Substitutions in a nanobody against a four-helix bundle protein

The nanobody covers a mostly helical surface on a four-helix bundle protein from an unclassified Gemmatimonadota bacterium. Small and aliphatic side chains form a nonpolar patch there, with polar, charged and aromatic residues around it. All structures and binding outcomes described here come from computation, and none has been measured.

The target sequence, possibly one domain of the protein: MVLRASAGSLLVHDIASSIATDVIGQVRTFGSSERFTLGDQLIRAAVSVPANIAEGCGRGTITDFRRFLLYARGSAQEVLSLLQVARRSRLGRREAIVALENRTALVLKMIVRLYDHPPPDR

The starting nanobody: QWQLVESGGGLVQAGGSLRLSCTASGFTFSSYIMGWYRQTAGNEREWVAFILPNGTTFYADSVKGRFTISRDNAKNTVYLQMNSLKPEDTAVYYCAARRPRGSRFLHWGQGTPVTVSS

Modelled complex:
């Protein structure tokens, strides 16, 4: 596996990983039925964002890198949707959920920028 | 065809340690998110830890600081080092695998029982 780490790729990966960590903290506060349904779905989507970015960084072509960025964007959009469901359902701390929505929206913008300006092939 | 085989479970006294292993075959192990879940009698499976292909880890709050997930891609194996075990860690532990890209499907092992006696 070959890593195509760039300053931008490392930054978005770290921010996405931090979002996933904070999602885990918020899901702990859900009632048990929501934790094992909505919460599990949210955690899996949140973990997929940095996972897809990292997978793309391990690929050998810009085409493959971009493909995994689209997967990461899809996962980030799912995180945003599930956070909005959590907020409207009054799950988690409202201020923390809103902050996670905003940070996820930032990650979406960063993924688009990386897609448009990918690091060079090795 | 894919297969996940857990091992390393058993009986241990509280405060002790165990190392679980899960060996994978039939898929490209190095590209998968690997994880551990556990299940007590009469309850839902509970997420314990994830490890990404690049080595990044995530832990449930109940095990953070006591458990360490790791992987050896050359051996197609994921590990769970469990230290400072408590009776509430008693469960059947399941290895799981999934792709990062949008897939909801997880490959599951058969489970390895862990009993922590006080």

Numbering is sequential along each chain rather than by an antibody scheme, and residues belong to the binder unless marked as the target's. Of the three binding loops, CDR1 and CDR2 initially cover the patch around target Val47 and Ala51, while CDR3 hydrogen bonds to target Arg44, Ser48 and Asn52. Each design is made from the best design so far and compared with it.

The first design changes Asn54 to Ser and Ser103 to Pro, and computed binding goes down sharply. Asn54 in CDR2 originally hydrogen bonds to target His13 and rests against target Ala54, while Ser103 in CDR3 has no stable partner. The variant cannot be placed reliably on the target, so its new contacts are unknown.

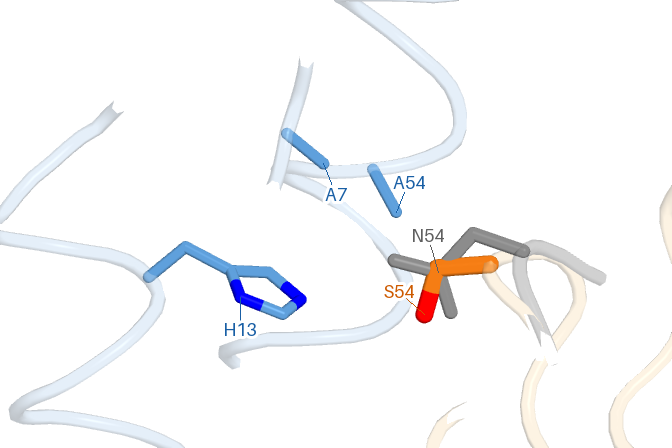
Asn54 to Ser near target His13 and Ala54, with the old side chain gray, the new one orange and target residues blue. Here and below, any dashes link polar atoms that lie close in one sampled model; the description keeps to bonds found in a majority of the models.

Changing Thr56 to Ser along with Ser103 to Pro gives a large predicted loss. Thr56 lies against target His13, and serine lacks its methyl group. That may loosen the contact, but no dependable pose emerges, and the proline could also contribute.

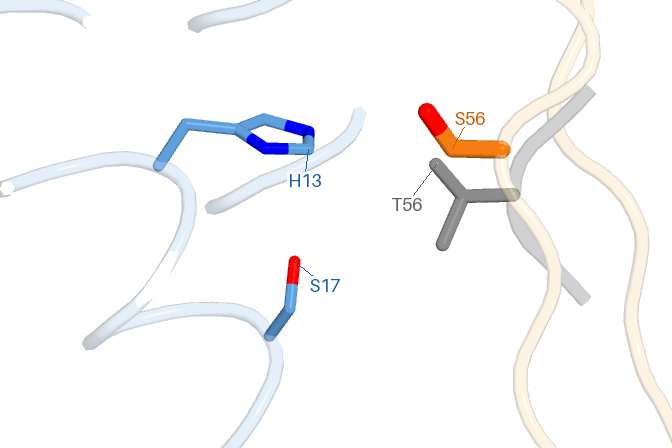
Thr56 to Ser beside target His13 and Ser17.

With Asn54 to Tyr and Pro100 to Thr, predicted affinity falls steeply. Pro100 sits against target Ala51 and Asn52, and its backbone hydrogen bonds to target Ser48 and Asn52. Its ring may hold CDR3 in shape for these bonds, although the variant's placement is too uncertain to check.

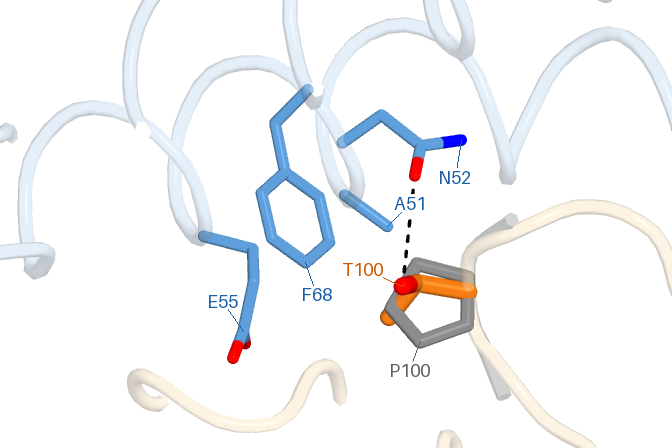
Pro100 to Thr among target Ala51, Asn52, Glu55 and Phe68.

Pairing Pro100 to Asn with Arg101 to Tyr is predicted to diminish binding greatly. Both original residues bond to target Asn52 through their backbones, and Arg101 leans on target Tyr71. A change in loop shape could disturb all of this, but the new arrangement is unresolved.

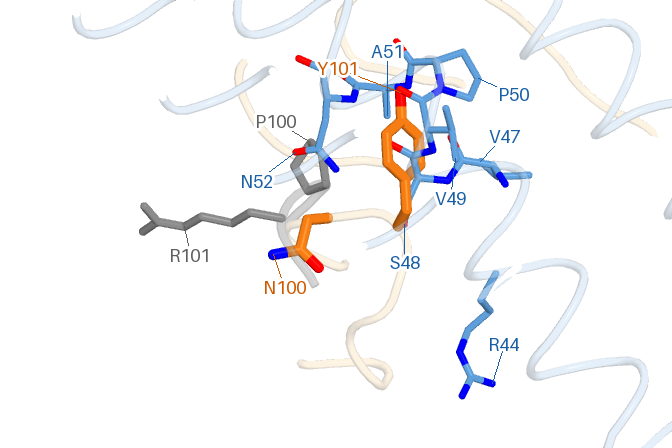
Pro100 to Asn and Arg101 to Tyr, laid onto the earlier pose near target Ser48, Ala51 and Asn52.

The next design takes Ile33 to Leu and Asn54 to Arg, for a large predicted loss. Position 33 in CDR1 shifts its contact from target Ala51 to target Val47. Arg54 still meets target Ala54 and forms a salt bridge with target Glu55, but the hydrogen bond to target His13 disappears. Elsewhere, Phe50 gains contact with target Ile43, Pro100 loses its packing against target Asn52, and Arg98 comes close to the like charge of target Arg44. The lost contacts and repulsion plausibly outweigh the additions.

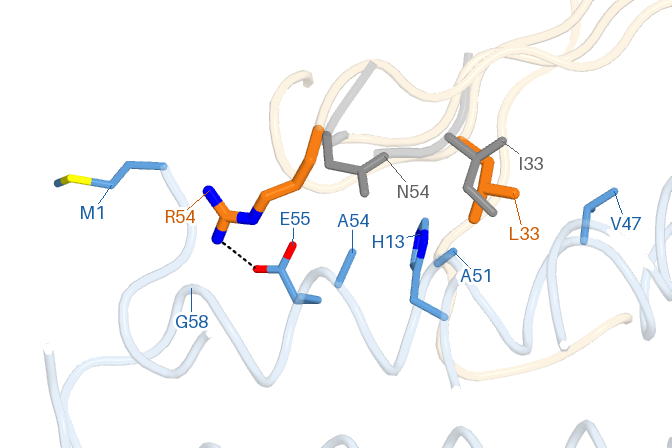
Asn54 to Arg and Ile33 to Leu with target His13, Val47, Ala51, Ala54 and Glu55.

Ile33 to Leu, Pro100 to Tyr and Arg104 to Ser together send computed binding far down. Ile33 and Pro100 both meet target Ala51, whereas Arg104 has no consistent contact. Tyrosine may be too bulky for the proline's place, though there is no trustworthy pose to confirm it.

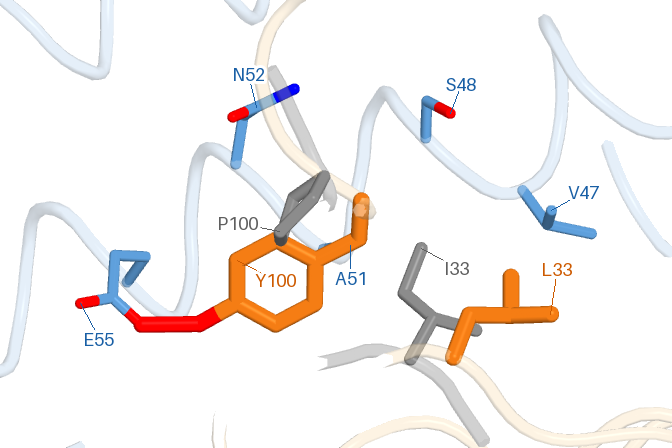
Pro100 to Tyr and Ile33 to Leu near target Val47, Ala51 and Asn52.

When Phe58 goes to Gln and Arg104 to Tyr, predicted affinity falls a long way. Phe58 in CDR2 spans target Ser17, Ala20, Ile24 and Val47. A polar amide is probably a poor replacement for a ring on this largely nonpolar surface, but the variant's contacts are undetermined.

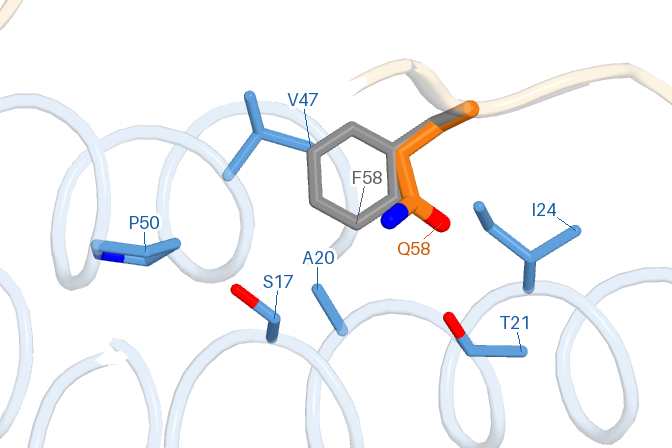
Phe58 to Gln, overlaid on the earlier pose with target Ser17, Ala20, Ile24 and Val47.

Leu52 to Tyr with Tyr59 to Asn brings a heavy predicted loss. Leu52 fits against target Pro50 and Ala51, while Tyr59 only grazes target Ile24. With no settled pose, crowding by the larger ring at position 52 remains a conjecture.

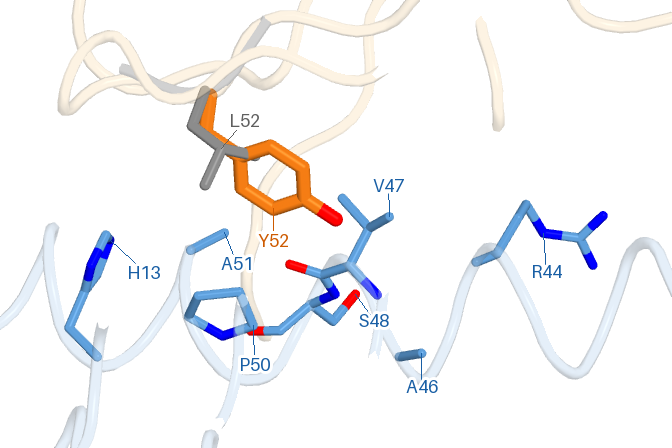
Leu52 to Tyr, laid onto the earlier pose near target Pro50 and Ala51.

Combining Ser31 to Thr, Asn54 to Ser and Thr56 to Ser is predicted to diminish binding severely. Ser31 just brushes target Glu55, and the other two both contact target His13. Trimming them together may weaken that edge of the interface, although the variant has no clear placement.

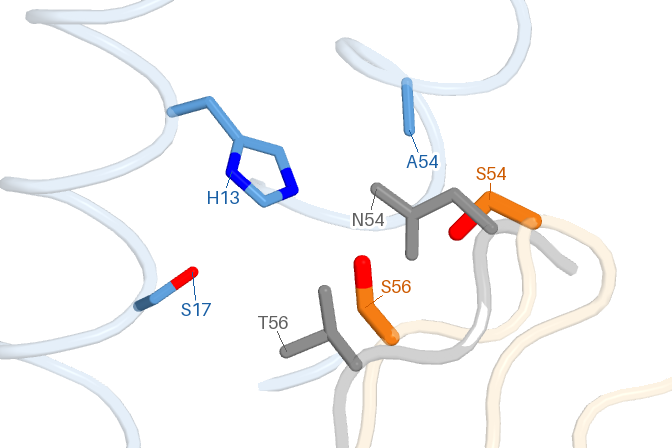
Asn54 to Ser and Thr56 to Ser beside target His13, Ser17 and Ala54.

After Phe58 to Ser and Arg101 to Glu, computed binding goes down steeply. Serine is too small to cover the patch around target Ile24 as the ring does, and glutamate reverses the charge beside target Tyr71. Either could matter, and the uncertain pose cannot separate them.

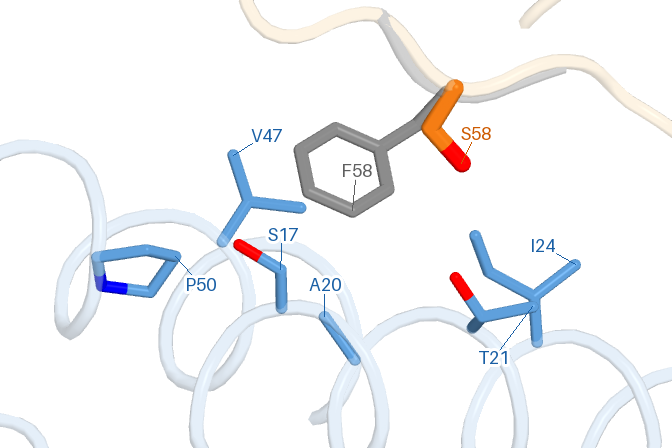
Phe58 to Ser, superimposed on the earlier pose with target Ala20, Ile24 and Val47.

A design with Ile33 to Phe, Leu52 to Ile and Arg101 to Thr shows a large predicted loss. It reshapes side chains that meet target Ala51 and shortens the one reaching target Tyr71. A poorer fit is plausible, but no reliable complex shows it. The starting nanobody remains the best design so far.

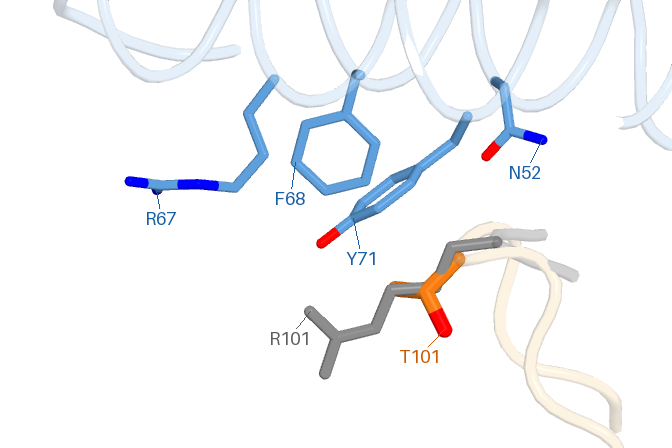
Arg101 to Thr near target Asn52, Phe68 and Tyr71.

Changing Ser31 to Arg and Arg101 to Met is predicted to boost binding. Arg31 turns a glancing contact with target Glu55 into a salt bridge, though it also approaches the positive target Arg59. Met101 gives up the backbone hydrogen bond to target Asn52 but lies against target Phe68 as well as target Tyr71. Its flexible, nonpolar chain probably suits those rings. Neither substitution can be credited alone, and both carry forward in the new best design so far.

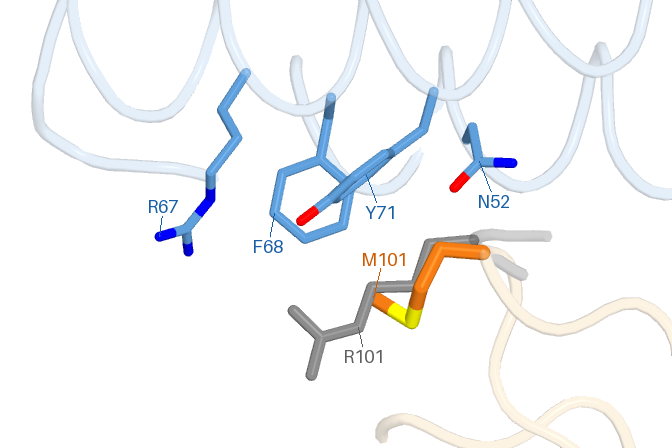
Arg101 to Met near target Asn52, Phe68 and Tyr71.

With Ile33 to Met, Thr56 to Asn and Phe58 to Val, predicted affinity falls sharply. Ile33 meets target Ala51, and Thr56 now only skims target His13 and Ser17. Valine keeps position 58 nonpolar but has less reach across target Ala20, Ile24 and Val47. Size may therefore matter, though the new pose is unreliable.

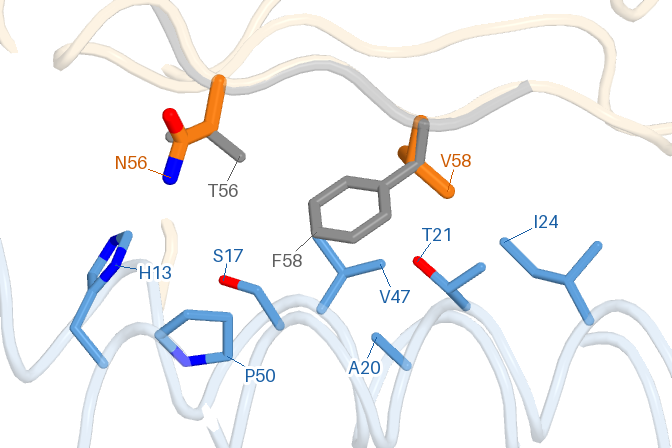
Phe58 to Val and Thr56 to Asn, laid onto the earlier pose with target His13, Ser17, Ile24 and Val47.

Taking Asn54 to Ser and Met101 back to Arg produces a large predicted loss. Ser54 loses the hydrogen bond to target His13 and scarcely reaches target Ala54. Arg101 regains its backbone bond to target Asn52 and both touches and hydrogen bonds to target Tyr71, but leaves target Phe68. Phe105 also loses contact with target Arg44. The added polar bonds apparently do not repay these losses.

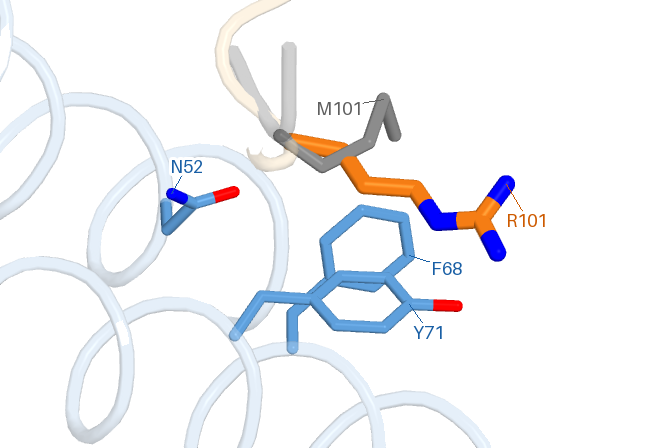
Met101 to Arg beside target Asn52, Phe68 and Tyr71.

Asn54 to Ser, Met101 to Arg and Ser103 to Pro together drive computed binding far down. In the best design so far, the Ser103 backbone hydrogen bonds to target Arg44, so all three substitutions alter contacting residues. No credible pose shows what replaces those contacts.

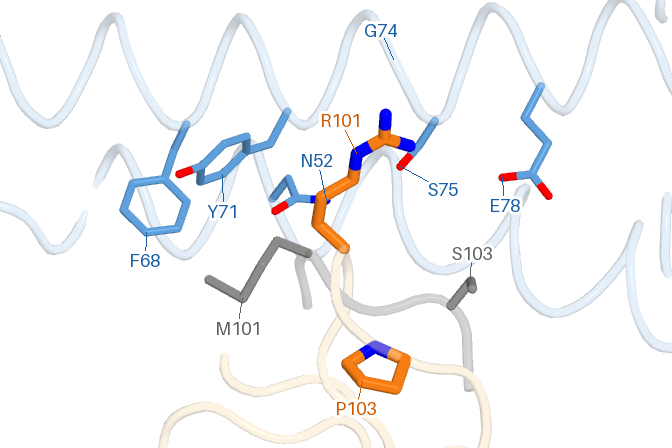
Met101 to Arg and Ser103 to Pro with target Phe68, Tyr71, Ser75 and Glu78.

For Arg31 to Asn, Leu52 to Ile and Ser103 to Tyr, the predicted loss is large. Neutral asparagine cannot keep the salt bridge with target Glu55, and isoleucine changes the branching against target Pro50 and Ala51. The variant's position is uncertain, leaving these effects and the tyrosine's role unresolved.

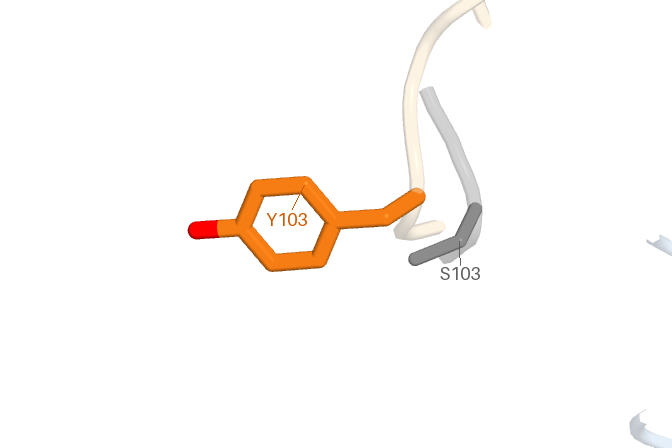
Ser103 to Tyr, overlaid on the earlier pose, with no target residue close enough to draw.

Changing Pro53 to Tyr, Thr56 to Tyr and Arg98 to Glu is predicted to diminish binding greatly. Pro53 lightly touches target Glu55, Thr56 skims target His13, and Arg98 hydrogen bonds to target Ser48 and the backbone of target Arg44. Glutamate might complement that target arginine, while two new rings might crowd CDR2. Without a firm pose, the cause stays open.

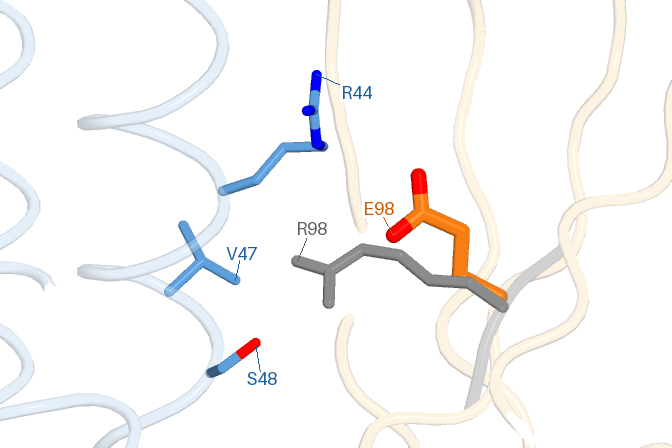
Arg98 to Glu, laid onto the earlier pose near target Arg44, Val47 and Ser48.

With Asn54 to Ser, Arg98 to Phe and Ser103 to Pro, predicted affinity rises sharply. Phe98 trades the arginine's hydrogen bonds for packing against target Arg44, removing a positive charge beside another. Ile33 gains contact with target Val47, and framework Tyr37 meets and hydrogen bonds to target Asp40. Meanwhile, Ser54 loses the bond to target His13, Pro103 has no stable partner, Arg31 loses its salt bridge, and Phe105 leaves target Arg44. Since Ser54 and Pro103 also appear in designs with predicted losses, Phe98 is a tempting explanation, but no design isolates it. All three substitutions are kept.

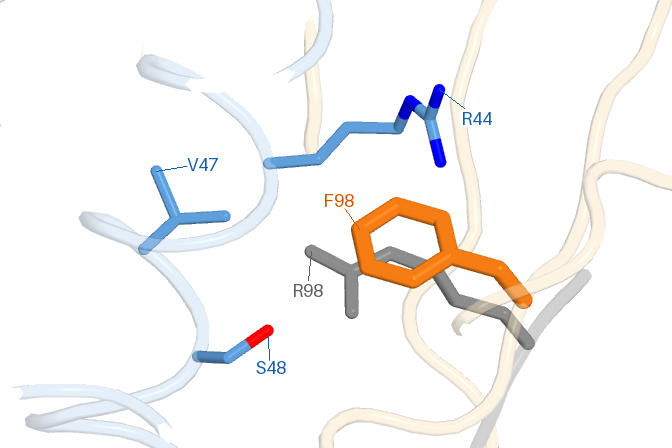
Arg98 to Phe near target Arg44, Val47 and Ser48.

This is the best design overall, with a large predicted gain over the start. It carries Ser31 to Arg, Asn54 to Ser, Arg98 to Phe, Arg101 to Met and Ser103 to Pro.

Its sequence: QWQLVESGGGLVQAGGSLRLSCTASGFTFSRYIMGWYRQTAGNEREWVAFILPSGTTFYADSVKGRFTISRDNAKNTVYLQMNSLKPEDTAVYYCAAFRPMGPRFLHWGQGTPVTVSS

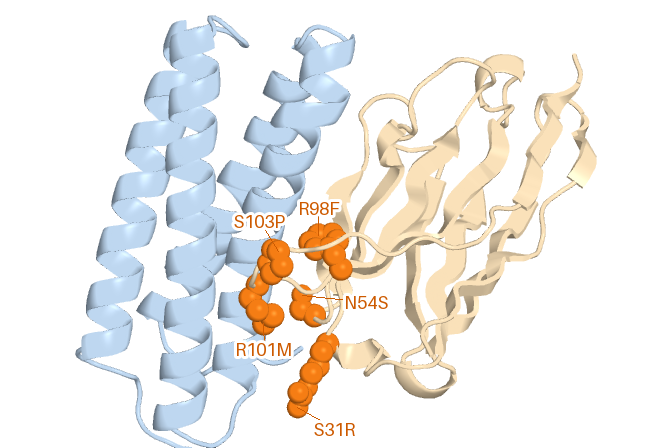
The final complex, with the target pale blue, the binder pale orange and side chains that differ from the start as orange spheres.

Against this target, the predictions favor a closely fitted nonpolar center. Ile33, Trp47, Phe50, Leu52 and Phe58 cover the patch around target Ile24, Val47 and Ala51, with a broad ring preferred at position 58. In CDR3, the favored combination has an aromatic residue at 98 against target Arg44, proline at 100 against target Ala51 and Asn52, and a flexible nonpolar chain at 101 against target Phe68 and Tyr71. Polar partners complete the modelled interface: Tyr37 with target Asp40, Asp61 with target Arg28, and Arg104 with target Ser75 and Glu78. The hydrogen bond from position 54 and the salt bridge from position 31 are dispensable in this combination.

The predictions argue against smaller or polar residues at 58, replacing Pro100, reshaping Ile33 or Leu52, and probably a positive side chain at 98. Because every design changes several residues, these preferences are inferences, and each is best judged alongside its neighbors.